# Mutating an antibody against a Terriglobus ferredoxin

The binder, an antibody Fv, covers a highly charged, mostly helical surface of a (2Fe-2S) ferredoxin from Terriglobus, whose sequence here may represent a single domain. All structures and outcomes below are computed, and none has been tested experimentally.

Target: MAVPERQILVCINERDPSASRPSCRNEGSKKLKDELKDLVKDAGLKGRVRVLETSCMDQCEHAAVCVVYPDNVWYSFVKAKDAEEIVQEHLLNNRPVEHLLHDNPANLAHAERRAEKRN

Starting design: VH: EVQLVESGGDLVKPGGSLKLSCAASGFTFHSFYMSWVRQTPDKRLEWVATIIKLGSRKYYPDTVKGRFTISRDNAKNTLYLQMSSLKSEDTAMYYCTREGDSEDDDGDFIVYWGQGTSVTVSS VL: NIMMTQSPSSLAVSAGEKVTMNCKSSQSTFDSDYGKYSLAWYQQKPGQSPKLLIYWASTRASGVPDRFTGSGSGTDFTLTISSVQTEDLAVYYCHQALDYKRRTFGGGTKLEIK

Predicted starting complex, target first:
Amino acid sequence: MAVPERQILVCINERDPSASRPSCRNEGSKKLKDELKDLVKDAGLKGRVRVLETSCMDQCEHAAVCVVYPDNVWYSFVKAKDAEEIVQEHLLNNRPVEHLLHDNPANLAHAERRAEKRN
Amino acid sequence: EVQLVESGGDLVKPGGSLKLSCAASGFTFHSFYMSWVRQTPDKRLEWVATIIKLGSRKYYPDTVKGRFTISRDNAKNTLYLQMSSLKSEDTAMYYCTREGDSEDDDGDFIVYWGQGTSVTVSS
Amino acid sequence: NIMMTQSPSSLAVSAGEKVTMNCKSSQSTFDSDYGKYSLAWYQQKPGQSPKLLIYWASTRASGVPDRFTGSGSGTDFTLTISSVQTEDLAVYYCHQALDYKRRTFGGGTKLEIK
Repeated sequence: MAVPERQILVCINERDPSASRPSCRNEGSKKLKDELKDLVKDAGLKGRVRVLETSCMDQCEHAAVCVVYPDNVWYSFVKAKDAEEIVQEHLLNNRPVEHLLHDNPANLAHAERRAEKRN
Repeated sequence: EVQLVESGGDLVKPGGSLKLSCAASGFTFHSFYMSWVRQTPDKRLEWVATIIKLGSRKYYPDTVKGRFTISRDNAKNTLYLQMSSLKSEDTAMYYCTREGDSEDDDGDFIVYWGQGTSVTVSS
Repeated sequence: NIMMTQSPSSLAVSAGEKVTMNCKSSQSTFDSDYGKYSLAWYQQKPGQSPKLLIYWASTRASGVPDRFTGSGSGTDFTLTISSVQTEDLAVYYCHQALDYKRRTFGGGTKLEIK
């Protein structure tokens, strides 16, 4: 069995809902992972792209977070409703979804605001 | 401002077909899931279809599955409902609906409703 | 599919009175990803489209007066109007969006003002 061409890793780390620091599971990452798996299958990518769960990837202020390898493309503030764009644009057509990029200035500012609220 | 304007409602005979349209404006149409919800004469609300952003998945309750098809044309900012094998119980006001903004806390709920288009299925 | 049952089907009260109406789901609407109940209330005034009133069981939508209170957990939910106003004449629907792609509504509670 050949290795997949790509893997998308979805953080599913869960903190107590009363915790001050966000976690990906509490931002809907399990629904995101399930939707990605369905849409990867629908797009005919099963066997070429694998959807995997991970523990915390230490990007909690950006939750929910996922990353595509080998591309090393990190996505921030990802919701299940973003899954179709990731599959269609990035995984099928090699176009990273710009508005979800971890280093997008709007997302960096959003993460900073989250960190400020926690403190 | 978000506007949803339905059209295509009509009087049809049982077994007939009808295609409803919803013209969307005031928002980035392809960024949202869209749904049809109908209100029967007894004022009950019933969800009838949902389509995701690019249309690769569509969802229906068992009451209309196989008879209704939701679709969207993102270039024309238009949502559709193709109805076939119509029954008297399909008589209703059909609403085009949109969810909340995904950045907002209400993003999973229906926030915007059109004014509706009336469908009557009668002999 | 989650079935939603509302009671009573109708009621009439005088302005200023407290009103309570109920919604029961056939199974829990708890969303484990968000730690909240996926339960909303809609208000439909005569001749108008429905309007979102309460979401996540107890959060008031923007512009909704604080006399409207949503509560409940598990399968049992309540909408309370602490002091009914004449403009509150409407049908009220509960709604679940646990699977936001598949939605169900309660049968509605018609509120009349004497």

Numbering runs sequentially along each chain. Initially, the heavy-chain loops CDR-H1 to CDR-H3 gather around target Lys81 and Glu84, while light-chain CDR-L1 lies near target Lys31. Each mutant is built from, and compared with, the best design so far.

## Heavy-chain aspartate 108 to glutamate, light-chain aspartate 33 to tyrosine

What follows from lengthening a CDR-H3 acid and making a CDR-L1 acid aromatic?

Prediction: Binding is improved, and both mutations are kept. Heavy-chain residue 108 switches its salt bridge from target Lys81 to Lys31, which light-chain Asp31 releases. Light-chain Tyr33 gives up the aspartate's bridge to target Arg25 but rests against Lys30, Lys31 and Asp34, hydrogen-bonding to the last. Either mutation could be responsible.

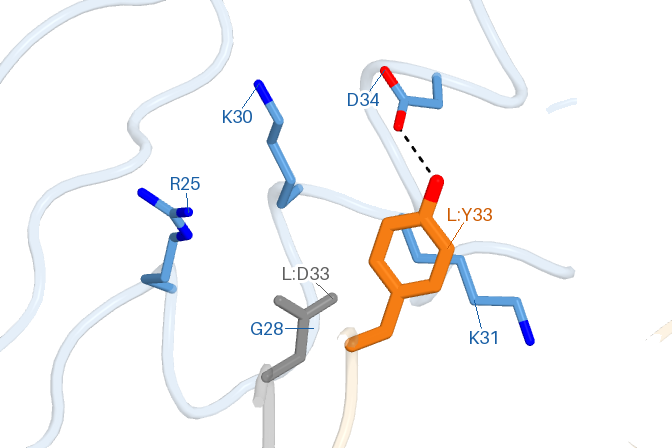
Light-chain aspartate 33 to tyrosine near target Arg25, Lys31 and Asp34, with the old side chain gray, the new orange and target residues blue. Here and below, any dashes link polar atoms that lie close in one sampled model; the description keeps to bonds found in a majority of the models.

## Heavy-chain tyrosine 33 to aspartate, light-chain tyrosine 33 to arginine

Can charges replace these CDR-H1 and CDR-L1 rings?

Prediction: The pair greatly destabilizes the modelled complex. Previously, the heavy-chain ring lay against target Lys81 and the light-chain ring against Lys30, Lys31 and Asp34. The mutant cannot be placed reliably, so its contacts offer no explanation.

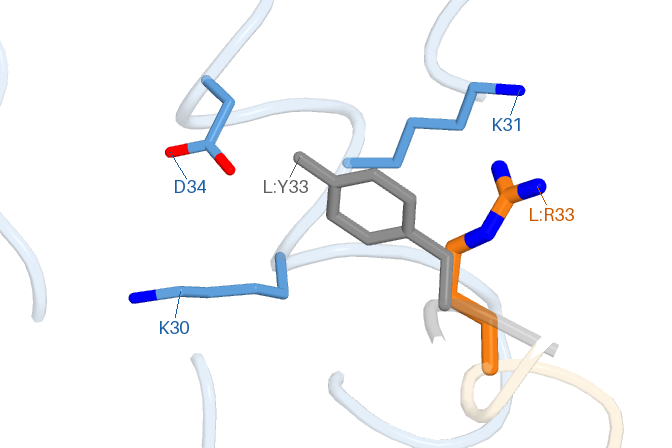
Light-chain tyrosine 33 to arginine, overlaid on the earlier design's pose, near target Lys30, Lys31 and Asp34.

## Heavy-chain isoleucine 52 to serine

How does a small polar residue fare here in CDR-H2?

Prediction: This mutation improves binding and is carried forward. Isoleucine merely leaned on target Glu84, whereas serine hydrogen-bonds to it, and heavy-chain Lys53 settles against target Glu85. A compact hydroxyl probably suits the carboxylate better than a hydrocarbon does.

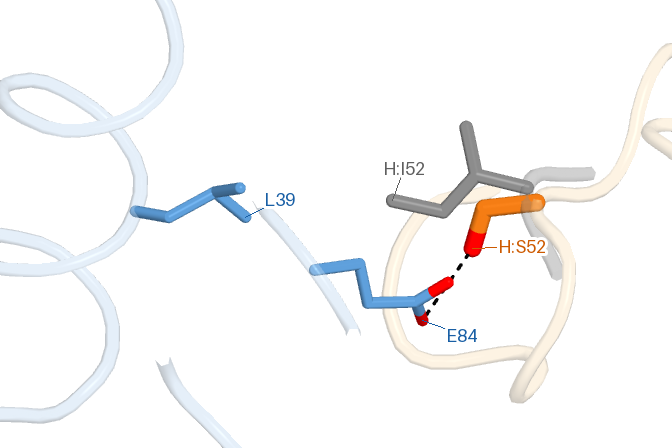
Heavy-chain isoleucine 52 to serine beside target Leu39 and Glu84.

## Heavy-chain leucine 54 to proline, glycine 55 to aspartate

What happens when CDR-H2 gains a rigid ring and an acid?

Prediction: Binding is sharply reduced. Proline still touches target Glu84, Glu85 and Gln88, but lacks the amide hydrogen for leucine's backbone bond to Glu84. Heavy-chain Lys53 loses its equivalent bond. Asp55 retains glycine's backbone bond, yet brings negative charge near Glu84, probably adding repulsion.

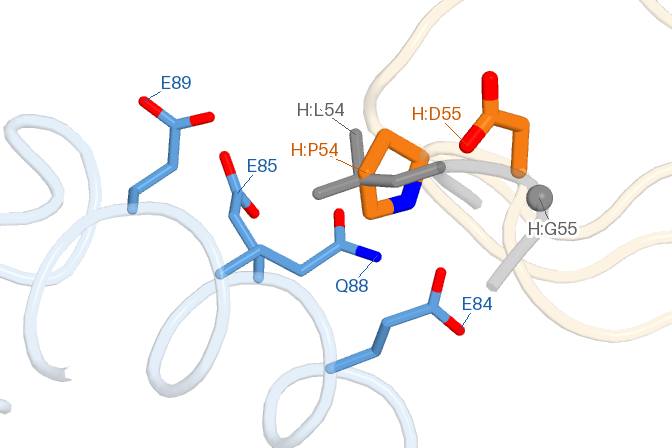
Heavy-chain leucine 54 to proline and glycine 55 to aspartate near target Glu84, Glu85 and Gln88.

## Heavy-chain tyrosine 33 to lysine, glutamate 108 to threonine

What if CDR-H1 gains a positive charge while CDR-H3 sheds a negative one?

Prediction: Together, these mutations severely impair binding. They remove the ring beside target Lys81 and the acid paired with target Lys31. Either loss could matter, but the new placement is too uncertain to interpret.

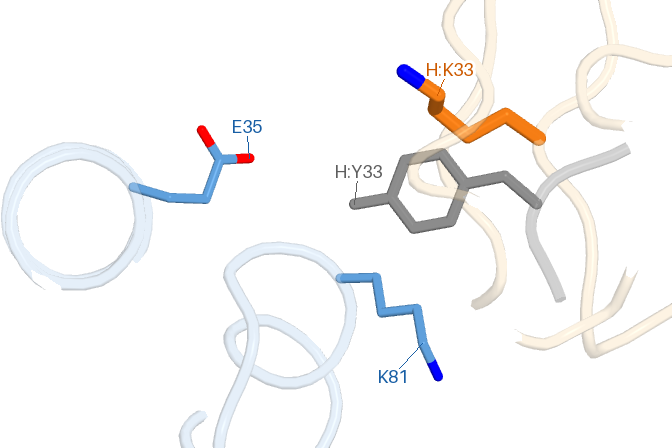
Heavy-chain tyrosine 33 to lysine, with target Glu35 and Lys81.

## Heavy-chain serine 52 to arginine

Does a long, basic side chain suit this acidic neighborhood?

Prediction: Arginine strongly destabilizes the modelled complex. It reaches target Glu35 for a salt bridge, but only presses against Glu84, where serine made a hydrogen bond. Heavy-chain Arg57 also leaves target Leu39 and pairs with Asp38. The new salt bridges apparently cannot compensate for bulk at this position.

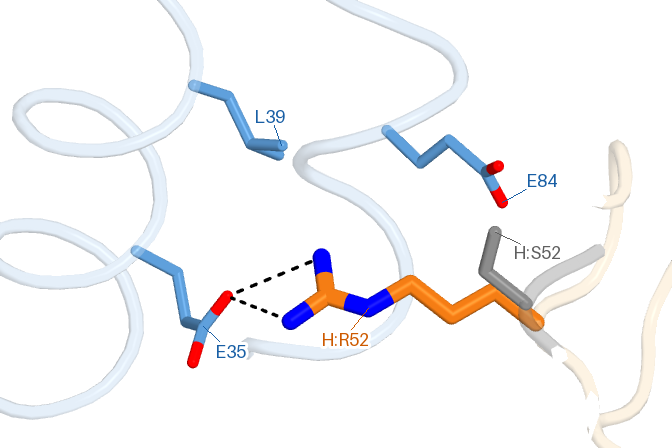
Heavy-chain serine 52 to arginine among target Glu35, Leu39 and Glu84.

## Heavy-chain lysine 53 to threonine, serine 102 to glycine

How do shorter side chains in CDR-H2 and CDR-H3 compare?

Prediction: Binding is reduced. Thr53 adds a hydrogen bond to target Glu84 but forfeits lysine's salt bridges to Asp82 and Glu85, a likely cost on this acidic patch. Gly102 also loses serine's contact with target Lys79, so the cause may be shared.

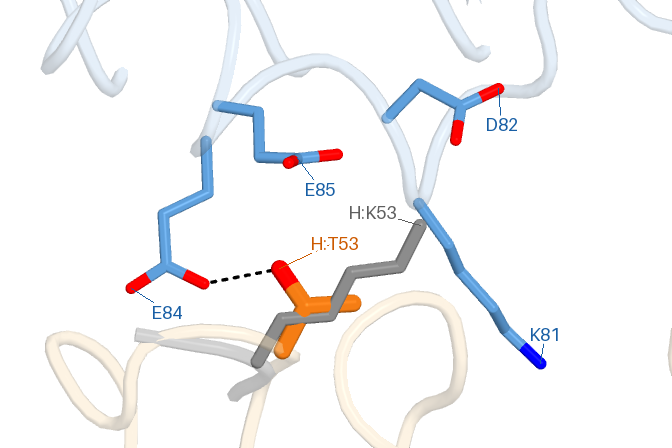
Heavy-chain lysine 53 to threonine near target Lys81, Asp82, Glu84 and Glu85.

## Heavy-chain glutamate 108 to serine, light-chain tyrosine 33 to phenylalanine

What comes of removing a carboxylate's charge and a ring's hydroxyl?

Prediction: Binding falls steeply. Heavy-chain Ser108 loses the bridge to target Lys31 and only grazes Lys81. Light-chain Phe33 lies against target Gly28, abandoning tyrosine's contacts, including the hydrogen bond to Asp34. Light-chain Arg103 ends up near the similarly charged target Lys81. The lost polar bonds may have positioned the binder.

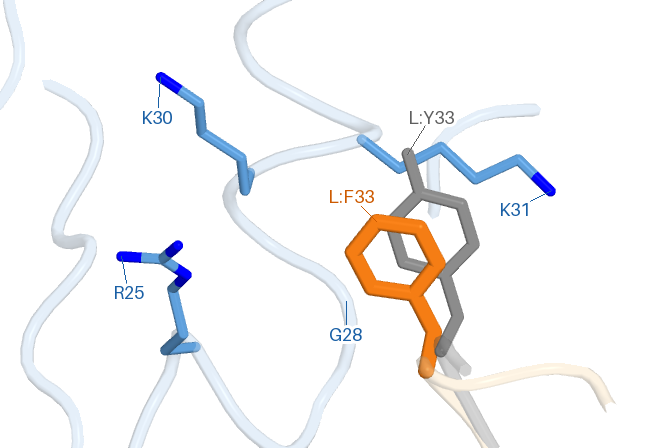
Light-chain tyrosine 33 to phenylalanine, with the old binder overlaid on the new pose, near target Gly28, Lys30 and Lys31.

## Heavy-chain leucine 54 to valine, tyrosine 59 to arginine

How does CDR-H2 respond to a smaller hydrophobe and an added positive charge?

Prediction: The mutations impair binding. Valine preserves leucine's contacts with target Glu84 and Gln88 but no longer reaches Glu85. Tyr59 only brushed target Glu35, and arginine finds no lasting partner. Thinner packing may contribute, though neither mutation is tested alone.

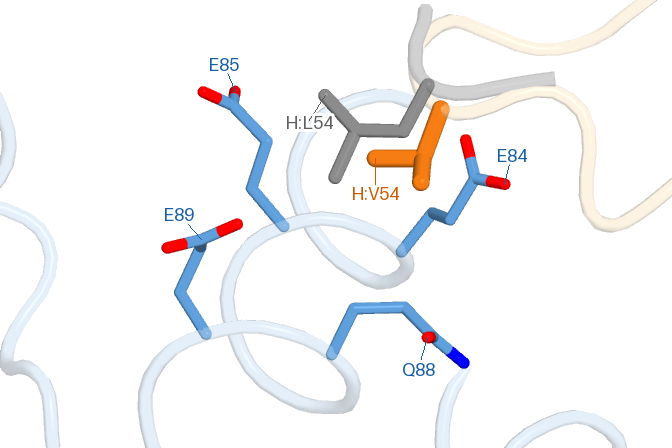
Heavy-chain leucine 54 to valine beside target Glu84, Glu85 and Gln88.

## Heavy-chain tyrosine 33 to aspartate, light-chain tyrosine 100 to tryptophan

What results from an acid in CDR-H1 and a larger ring in CDR-L3?

Prediction: The modelled complex is much less stable. Heavy-chain Asp33 trades tyrosine's contact with target Lys81 for a probably repulsive position near Glu84, and heavy-chain Lys53 loses its bridge to target Glu85. Light-chain Trp100 makes no consistent contact, where tyrosine skimmed target Lys81. Since the mutant with heavy-chain Lys33 also suffers, the missing ring may matter beyond charge.

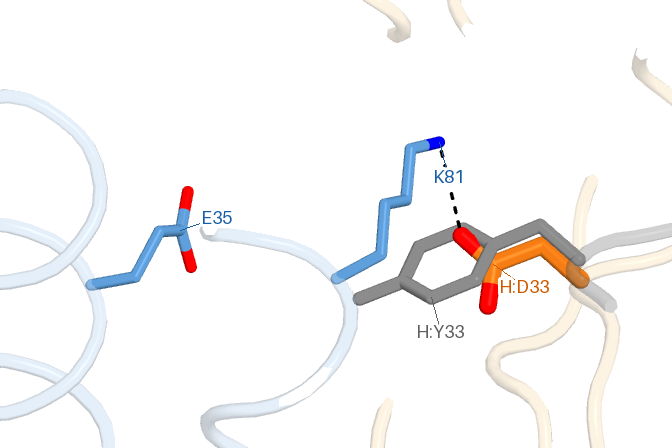
Heavy-chain tyrosine 33 to aspartate, with target Glu35 and Lys81.

## Heavy-chain serine 56 to alanine, glutamate 103 to leucine

What is the effect of making these CDR-H2 and CDR-H3 positions nonpolar?

Prediction: Binding is essentially unchanged, and the best design so far stays. Ala56 loses serine's side-chain hydrogen bond to target Glu84 but keeps the backbone bond. Leu103 nestles against target Phe77 and His110, which glutamate scarcely reached. These effects may cancel, or both may be small.

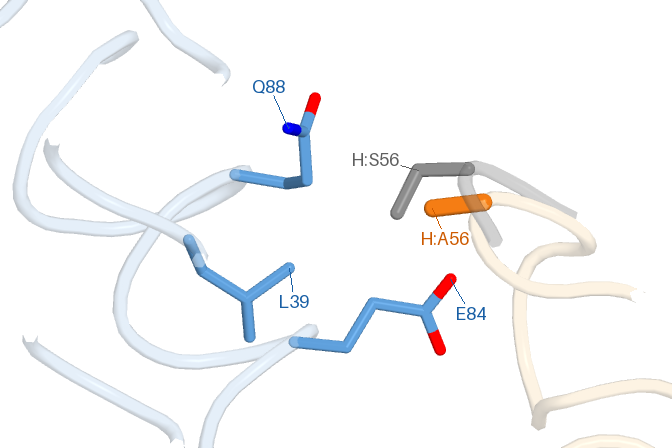
Heavy-chain serine 56 to alanine near target Leu39, Glu84 and Gln88.

## Heavy-chain serine 52 to threonine, leucine 54 to glycine

How does CDR-H2 take an extra methyl group and a deleted side chain?

Prediction: Binding is greatly reduced. Thr52 still hydrogen-bonds to target Glu84, and Gly54 keeps its backbone bond, but leucine's packing against Glu84, Glu85 and Gln88 disappears. That loss is a plausible cause, consistent with the valine mutant, although threonine's extra bulk may contribute.

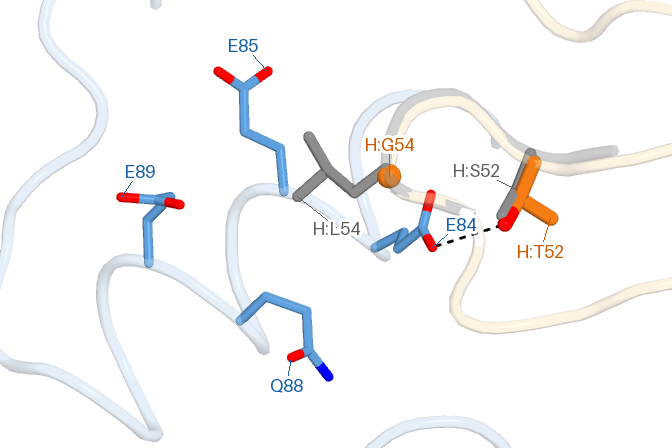
Heavy-chain serine 52 to threonine and leucine 54 to glycine near target Glu84, Glu85 and Gln88.

## Heavy-chain lysine 53 to phenylalanine, light-chain tyrosine 33 to aspartate

What if CDR-H2 gains a ring while CDR-L1 regains its original acid?

Prediction: This combination badly impairs binding. Heavy-chain Phe53 still touches target Lys81 but cannot form lysine's salt bridges to Asp82 and Glu85. Light-chain Asp33 recovers target Arg25 while losing Lys30 and Asp34. Target Lys31 returns from heavy-chain Glu108 to light-chain Asp31. Both mutations may contribute.

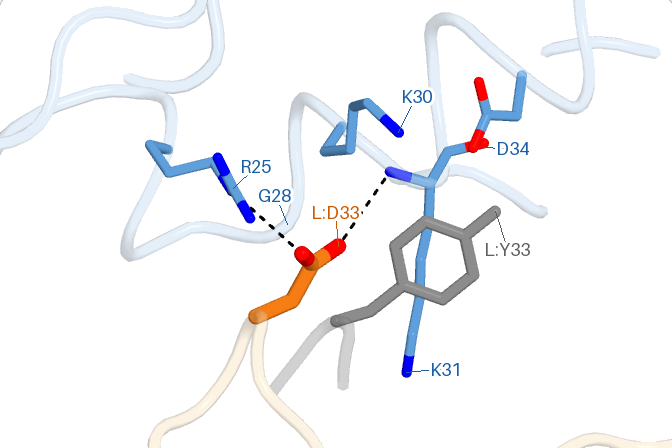
Light-chain tyrosine 33 to aspartate near target Arg25, Lys31 and Asp34.

## Heavy-chain serine 102 to proline, glutamate 103 to arginine

What do a rigid residue and a charge reversal do in CDR-H3?

Prediction: They stabilize the modelled complex, and both are kept. Pro102 extends serine's contact with target Lys79 to include Lys81. Where glutamate made only glancing contacts, Arg103 hydrogen-bonds to the backbone of target Phe77 and forms a salt bridge with Asp82. Charge matching and a stiffer loop may both help.

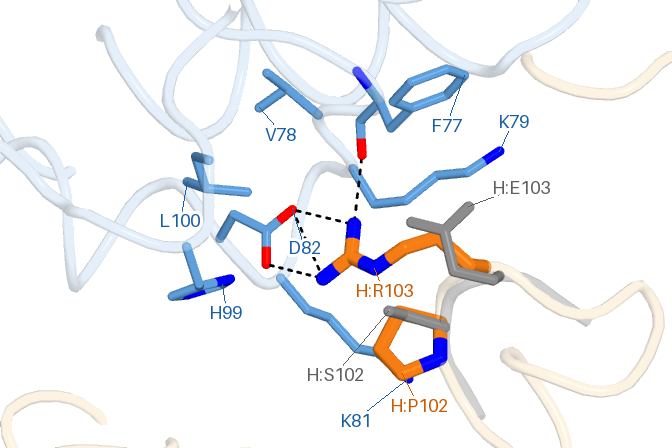
Heavy-chain serine 102 to proline and glutamate 103 to arginine near target Phe77, Lys79, Lys81 and Asp82.

## What this target wants

That last mutant is the best overall, with predicted binding far better than the starting design's and a confidently modelled interface. It carries heavy-chain Ser52, Pro102, Arg103 and Glu108, plus light-chain Tyr33.

Final design: VH: EVQLVESGGDLVKPGGSLKLSCAASGFTFHSFYMSWVRQTPDKRLEWVATISKLGSRKYYPDTVKGRFTISRDNAKNTLYLQMSSLKSEDTAMYYCTREGDPRDDDGEFIVYWGQGTSVTVSS VL: NIMMTQSPSSLAVSAGEKVTMNCKSSQSTFDSYYGKYSLAWYQQKPGQSPKLLIYWASTRASGVPDRFTGSGSGTDFTLTISSVQTEDLAVYYCHQALDYKRRTFGGGTKLEIK

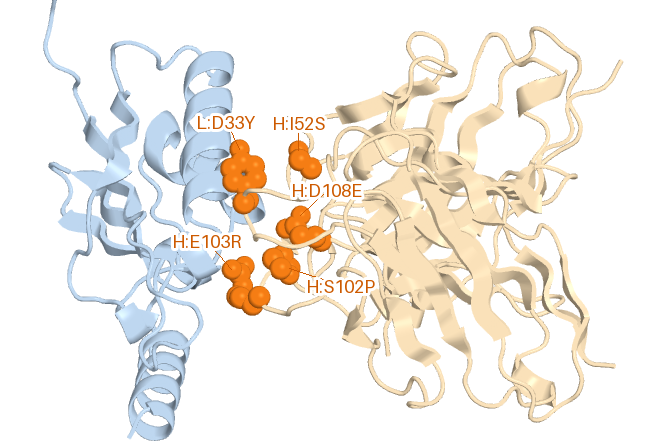
The final complex, with the target pale blue, the binder pale orange and side chains differing from the start as orange spheres.

The predictions favor surrounding target Glu84 with hydrogen bonds from a small heavy-chain Ser52 and the backbone of heavy-chain residues 53 to 56, with Leu54 supplying hydrophobic cover. Target Asp82 and Glu85 suit basic partners, provided by heavy-chain Lys53 and Arg103, while heavy-chain Arg57 pairs with target Asp42.

The target's lysines suit packing combined with opposite charge. Lys81 meets heavy-chain Tyr33, Pro102 and Glu99. Lys31 meets heavy-chain Glu108 and light-chain Tyr33, whose hydroxyl reaches target Asp34.

The clearest thing to avoid is arginine at heavy-chain 52. Less certainly, because the mutations come in pairs, the predictions disfavor acids near target Glu84, proline or smaller residues at heavy-chain 54, neutral residues at heavy-chain 53 or 108, and replacing either chain's Tyr33.